A minibinder against a DUF488 domain-containing protein

The starting design is a helical minibinder of 64 residues, and its second and third helices lie against a DUF488 domain-containing protein from Methanobrevibacter. All structures and binding effects described here are computed, not measured.

Target sequence: MEIFTMVSSRKSAEEFFNNINQNKIELVLDVRLHNHSQLLGFTKGTDLEYFLDNISSCKYVHDERFCQTEEVLENYRKKIINWEEFEKKYLEFIEKRDMVTLFNKKYGNLHNVLILCSGKSPKTCHGRLLAQKLAKPPKKVIYL

Starting binder sequence: MLKIKKDDSPEEIKKLLKEFIEENKGKSKEKIIEDLALLVIKQSKKNPKAIEVFKEVFEELKSN

Co-folded model of the target and the binder:
């Protein structure tokens, strides 16, 4: 299994779908807690799901079990905690919820999976942390 | 090249999409649809109606 990650910012919808098709992505796992805003130049997440499912033969799943909590996200947004504290809490959640076992049980038969998160860069993307836990050595996370 | 204008009506957009399909019917149906989808996606910020019209056209093609 290859694990890919992408931050949704600074990509056009065309770039996104080209990456999906070129890398034969079978699943986009959306770990953004709030996925209803415009992303990738799309007006609605339902349009993203429609095009992935019907045009790219790729499933889109928003699974809150892999998301950061509202409390931690709010504290980070309000600058009550910094990025290092946000990362630590998400890493604790990965272990507490046993996200790796959960992922392998539900999606472990897939070959190419993209972890989609929000953020301006890999430094501010919590999906990177999950992807790094899911990647099986010697395979590394592929950053799109 | 398919060009959708900001003020194009759903009817005008549908005409453009059908013209694209006709102009490209030497390609496979799957290839035509993929190419059309990417062009519609690219222009959807300018005219959001393009998404809904594409869905109508695609569902019609699936039914045939």
């Amino acid at each position: 299994m290859e694990i890919f990650t992408m931050v949704s910012s600074r990509k056009s919808a065309e770039e996104f779908f080209n990456n999906i098709n070129q890398n034969k992505i079978e699943l986009v796992l959306d770990v953004r807690l709030h996925n209803h805003s415009q992303l990738l130049g799309f007006t609605k997440g339902t349009d993203l799901e429609y095009f992935l499912d019907n045009i790219s033969s790729c499933k889109y799943v928003h699974d809150e079990r892999f998301c950061q909590t509202e409390e931690v996200l709010e504290n980070y947004r309000k600058k009550i905690i910094n990025w290092e504290e946000f990362e630590k809490k998400y890493l604790e959640f990965i272990e507490k919820r046993d996200m790796v076992t959960l992922f392998n049980k539900k999606y472990g038969n897939l070959h190419n999976v993209l972890i989609l998160c929000s953020g301006k860069s890999p430094k501010t993307c919590h999906g990177r942390l999950l992807a790094q836990k899911l990647a099986k050595p010697p395979k590394k996370v592929i950053y799109l | 090249m398919l060009k959708i204008k900001k003020d194009d009506s759903p009817e005008e957009i549908k005409k453009l999409l059908k013209e694209f399909i006709e102009e490209n019917k030497g390609k496979s149906k799957e290839k035509i649809i993929e190419d059309l989808a990417l062009l519609v996606i690219k222009q959807s910020k300018k005219n959001p109606k393009a998404i809904e019209v594409f869905k109508e056209v695609f569902e019609e093609l699936k039914s045939n």

The binder's Ala37, Ile41, Ile51, Phe54 and Phe58 cover a largely hydrophobic patch around target Phe51 and Ile55. Alongside, binder Lys55 forms a salt bridge with target Asp47, and binder Glu59 hydrogen-bonds to target Tyr50. Substitutions are always in the binder, and each variant is made from and compared with the running best, initially this design.

The first variant changes Phe54 to Leu, replacing a ring that rests on target Phe51 and Ile55. Predicted binding is reduced, and the variant cannot be placed reliably on the target. Leucine is hydrophobic too, so the size or flatness of the ring probably matters.

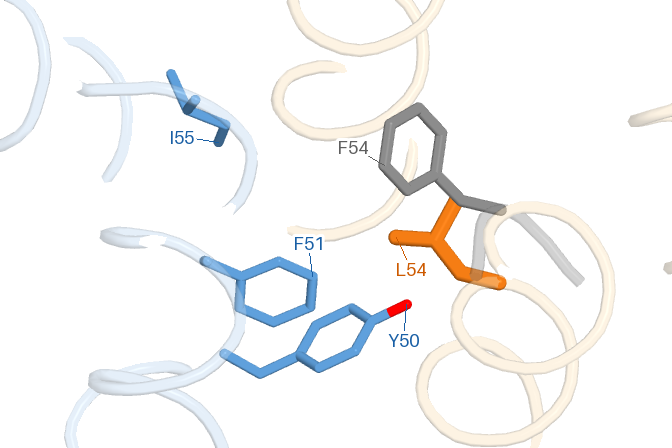
Phe54 to Leu near target Tyr50, Phe51 and Ile55, with the old side chain gray, the new one orange and target residues blue. Here and below, any dashes link polar atoms that lie close in one sampled model; the text goes by what most predictions agree on, which may be fewer bonds.

Next come Ala37 to Ile, Ser44 to Leu and Lys62 to Phe. Ala37 sits against target Phe51 and Ile55, while Ser44 grazes target Gly41 and Phe42, and Lys62 grazes target Asn54. The variant comes out far behind in the prediction, with no dependable placement. Isoleucine may crowd a space suited to a methyl group, though the other substitutions could also be responsible.

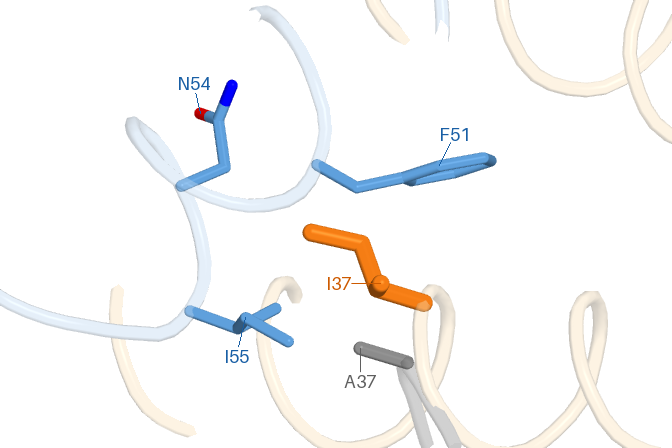
Ala37 to Ile beside target Phe51, Asn54 and Ile55.

Another variant combines Ile41 to Tyr, Lys42 to Ile and Phe58 to Val. Ile41 nestles among target Ala13, Phe17, Phe42 and Phe51, Lys42 brushes target Glu14, and Phe58 covers target Tyr50, Asn54 and Ile55. This is computed to be strongly unfavorable, and the binding geometry becomes uncertain. One possible cause is that tyrosine is too bulky and polar for that hydrophobic pocket.

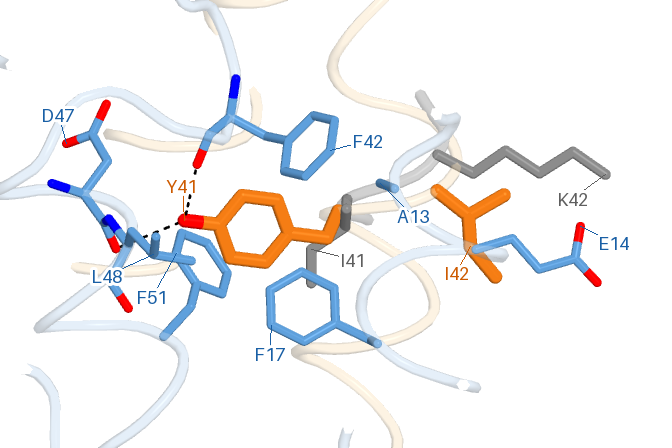
Ile41 to Tyr and Lys42 to Ile, with target residues including Ala13, Glu14, Phe17, Phe42 and Phe51.

Leu38 to Tyr and Lys42 to Asn alter light contacts, the former with target Phe17 and Asn18, the latter with target Glu14. With them, Lys55 to Thr replaces the residue that pairs with target Asp47 and leans on target Tyr50. A much weaker binder is expected. No reliable arrangement emerges, but threonine cannot form the salt bridge, which makes it a suspect.

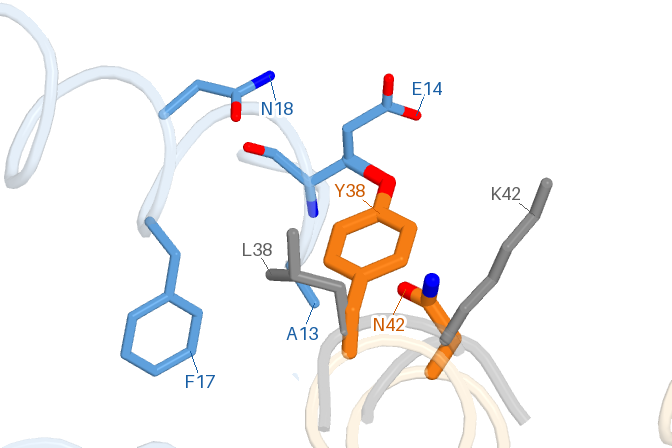
Leu38 to Tyr and Lys42 to Asn near target Ala13, Glu14, Phe17 and Asn18.

Lys55 to Asn changes that same partner of target Asp47 and Tyr50 on its own. Predicted binding is greatly reduced, and the complex is poorly defined. Here the loss belongs to one position: short, neutral asparagine presumably supplies neither the charge for the aspartate nor the long carbon chain that lies along the tyrosine.

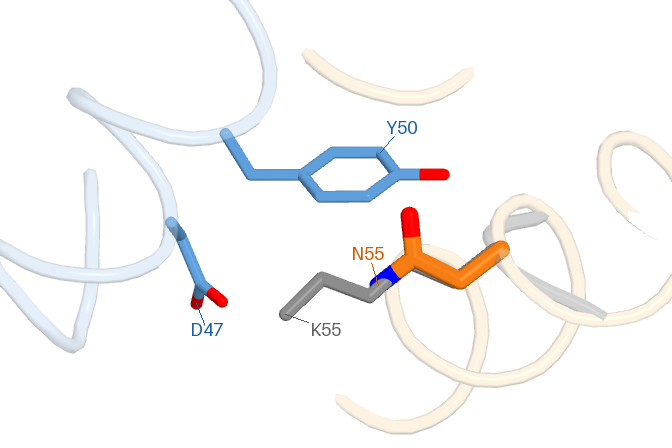
Lys55 to Asn, overlaid on the earlier design's pose, with target Asp47 and Tyr50.

The next variant carries Ile41 to Leu in the pocket around target Phe17 and Phe51, Ser44 to Ala at the fringe of target Gly41 and Phe42, and Lys49 to Leu, where there is no steady contact. It comes out behind in the prediction. Without a trustworthy placement, contacts cannot reveal which substitution is costly.

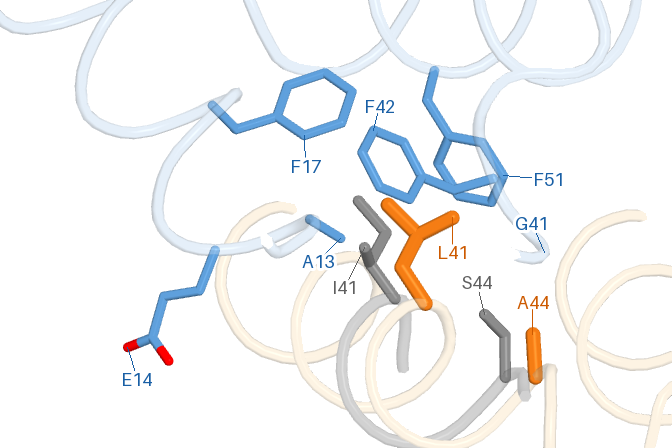
Ile41 to Leu and Ser44 to Ala, with target residues including Phe17, Gly41, Phe42 and Phe51.

Met1 to Asn, Glu34 to Lys and Phe58 to Ala are tried together. Met1 has no steady contact, Glu34 skims target Ile55, and Phe58 spans target Tyr50, Asn54 and Ile55. Predicted binding is improved, and all three enter the running best. Asn1 remains uninvolved and Ala58 only grazes target Tyr50, but binder Lys34 and Leu38 now rest on target Ile55. Binder Ile33 reaches target Asn54, and binder Ser44 hydrogen-bonds to the backbone of target Gly41. Removing the ring may let the second helix settle closer, although no substitution can be credited alone.

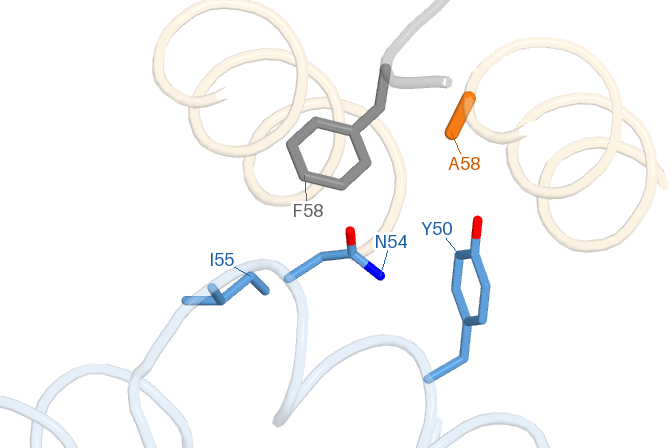
Phe58 to Ala near target Tyr50, Asn54 and Ile55.

Ile33 to His then alters the contact with target Asn54, while Lys55 to Phe and Glu59 to Gln alter the partners of target Asp47 and Tyr50. The set is predicted to destabilize the complex severely, leaving its geometry unresolved. Phenylalanine offers the aspartate no charge, so the missing salt bridge is again a plausible cause.

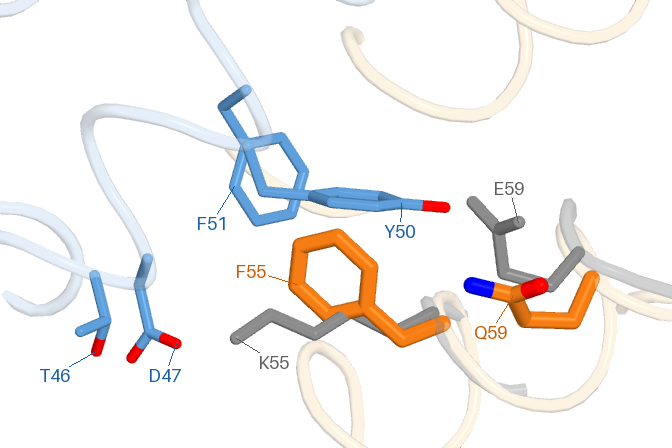
Lys55 to Phe and Glu59 to Gln, overlaid on the earlier design's pose, with target Thr46, Asp47, Tyr50 and Phe51.

Leu39 to Ala accompanies Lys45 to Pro and Lys46 to Asn, both in the loop between the binding helices. Only Lys45 has a steady contact, with target Leu40. The combination is computed to be favorable and becomes the running best. Pro45 makes a backbone-to-backbone hydrogen bond with target Phe42, Asn46 brushes target Gly41 and Phe42, and Ala39 stays clear. Binder Pro48 and Ala58 settle against target Gln38 and Tyr50, respectively, while Ile41 loses target Phe42 and Ser44 loses its hydrogen bond. Proline restricts the backbone and may hold the loop in a shape that fits the target's loop.

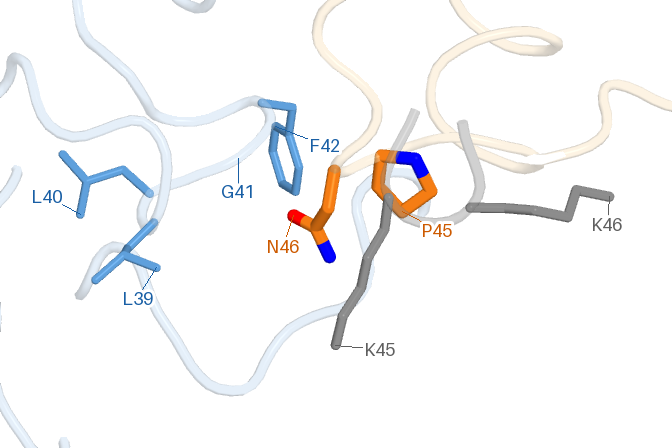
Lys45 to Pro and Lys46 to Asn beside target Leu39, Leu40, Gly41 and Phe42.

The following variant has Ile33 to Val at target Asn54, Asn46 to Lys near target Gly41 and Phe42, and Ile51 to Leu at target Asp47 and Phe51. It falls far behind in the prediction. Val33 keeps its contact, but Lys46 has none and Leu51 retains only target Phe51. The Pro45 hydrogen bond disappears, as do the Pro48 and Ala58 contacts, suggesting that the loop and third helix have shifted.

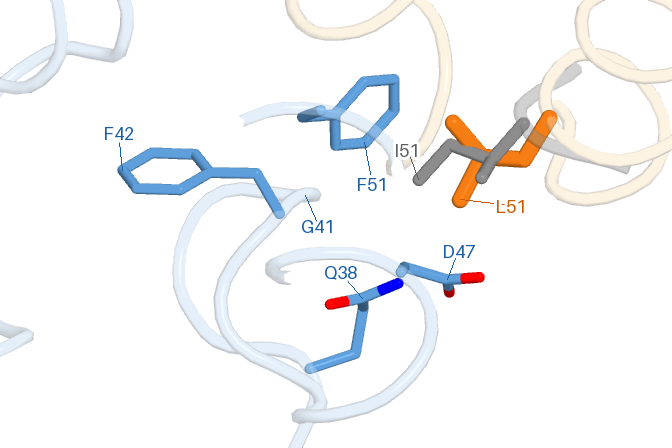
Ile51 to Leu among target Gln38, Gly41, Phe42, Asp47 and Phe51.

Pro45 to Ala, Asn46 to Asp and Glu59 to Arg replace the loop residues facing target Gly41 and Phe42 and the hydrogen-bond partner of target Tyr50. Predicted binding is sharply reduced. Ala45 only skims target Leu40 and Gly41, and Asp46 and Arg59 make no steady contact. Binder Ile41, Lys42 and Ser44 gain contacts while Pro48, Lys55 and Ala58 lose some. The gains apparently cannot offset the lost hydrogen bonds to target Phe42 and Tyr50.

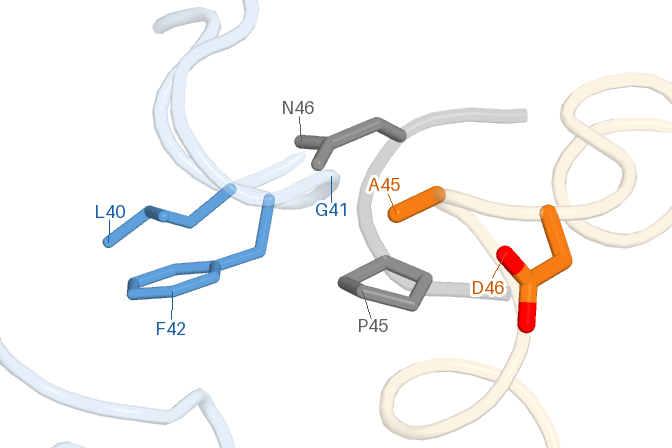
Pro45 to Ala and Asn46 to Asp near target Leu40, Gly41 and Phe42.

Lys34 to Gln, Pro45 to Asn and Lys62 to Leu affect, in order, a contact with target Ile55 and hydrogen bonds to target Phe42 and Asn54. This is expected to be a far weaker binder, and its position is uncertain. The loop may loosen without proline, and leucine's side chain cannot hydrogen-bond.

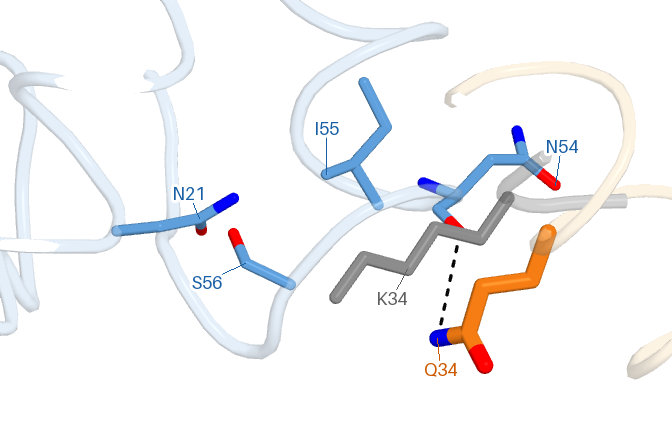
Lys34 to Gln near target Asn21, Asn54, Ile55 and Ser56.

Ile33 to Glu, Phe54 to Met and Lys55 to Tyr come next. Ile33 touches target Asn54, Phe54 now lies on target Tyr50 and Phe51, and Lys55 holds target Asp47. The computed effect is highly unfavorable, with no credible docking. Losing both the ring at 54 and the charge at 55 probably repeats the earlier difficulties.

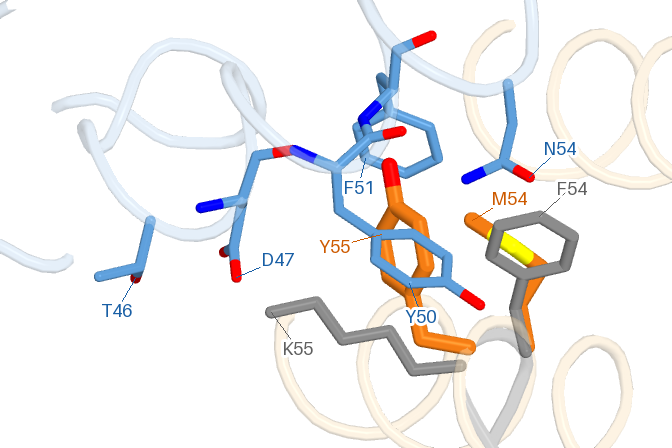
Lys55 to Tyr and Phe54 to Met, overlaid on the earlier design's pose, with target residues including Asp47, Tyr50 and Phe51.

Lys55 to Ile, Ala58 to Leu and Glu59 to Lys change residues that all touch target Tyr50. They are predicted to destabilize the complex greatly, and no clear binding mode remains. The salt bridge to target Asp47 is no longer possible, and leucine may add unwelcome bulk.

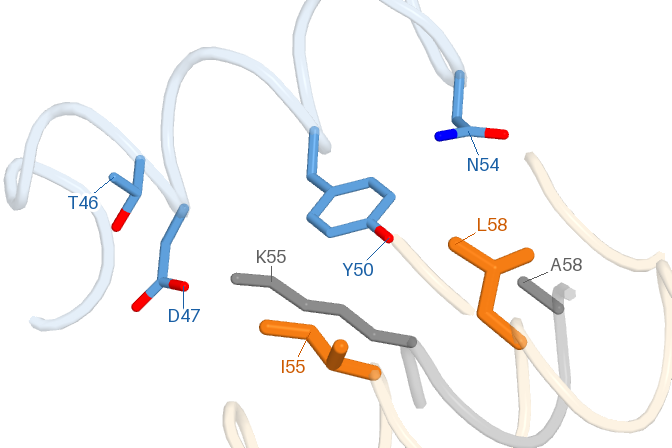
Lys55 to Ile and Ala58 to Leu with target Thr46, Asp47, Tyr50 and Asn54.

Lys31 to Gln changes a second-helix residue with no steady target contact. Predicted binding is essentially unchanged, so Lys31 stays. Glutamine makes no contact either, as fits a position outside the interface.

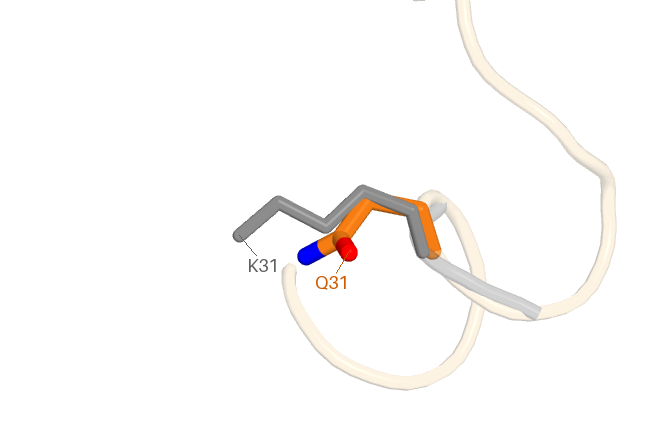
Lys31 to Gln, with no target residue close enough to be drawn.

Ile41 to Leu is now tried alone, where isoleucine touches target Ala13, Phe17 and Phe51. The variant comes out ahead in the prediction and is kept. Leu41 holds those contacts and adds target Phe42, while binder Ile51 also reaches target Phe42 and Asn46 closes on target Gly41. Leucine branches farther from the backbone and may fill the pocket better. Its earlier setback could reflect the accompanying substitutions or the different surroundings in the starting design.

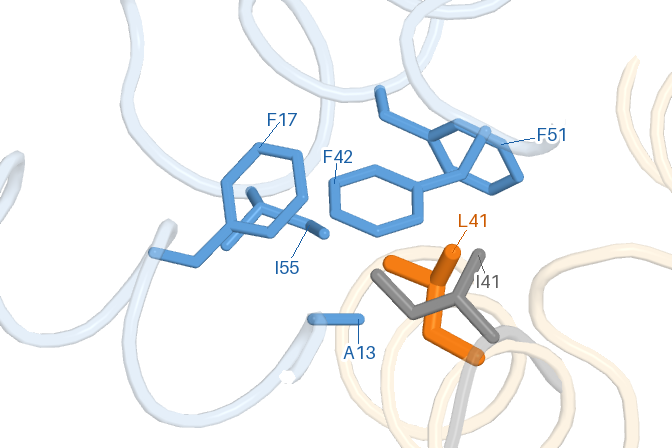
Ile41 to Leu among target Ala13, Phe17, Phe42, Phe51 and Ile55.

This is the best design overall, with a confidently modelled interface, and it is expected to be a much stronger binder than the start. It carries Asn1, Lys34, Ala39, Leu41, Pro45, Asn46 and Ala58.

Final binder sequence: NLKIKKDDSPEEIKKLLKEFIEENKGKSKEKIIKDLALAVLKQSPNNPKAIEVFKEVAEELKSN

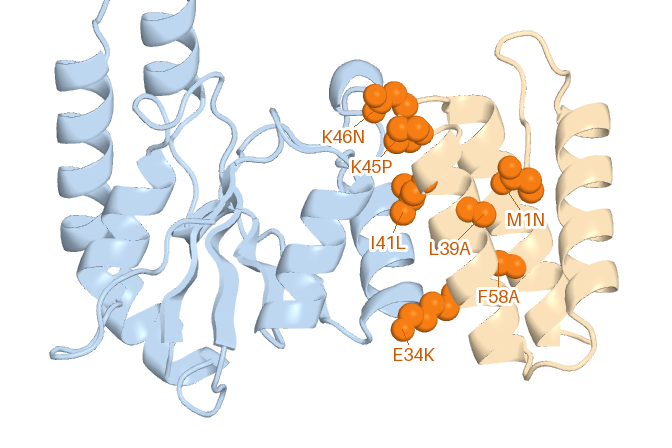
The whole final complex, with the target pale blue, the binder pale orange and side chains that differ from the start as orange spheres.

The predictions favor a hydrophobic center over target Phe17, Phe42 and Phe51, with leucine at binder position 41 and an aromatic ring at 54, flanked by lysine at 55 for target Asp47. Single substitutions support these three choices. Combined variants suggest, less firmly, small residues at binder positions 37 and 58, isoleucine at 51, a Pro45 and Asn46 loop against target Gly41 and Phe42, and Glu59 for target Tyr50. Binder Ile33, Lys34, Leu38 and Lys62 complete the rim at target Asn54 and Ile55. The predictions disfavor removing the charge at 55 or the ring at 54, and they caution against loosening the loop or adding bulk at 37, 41 or 58.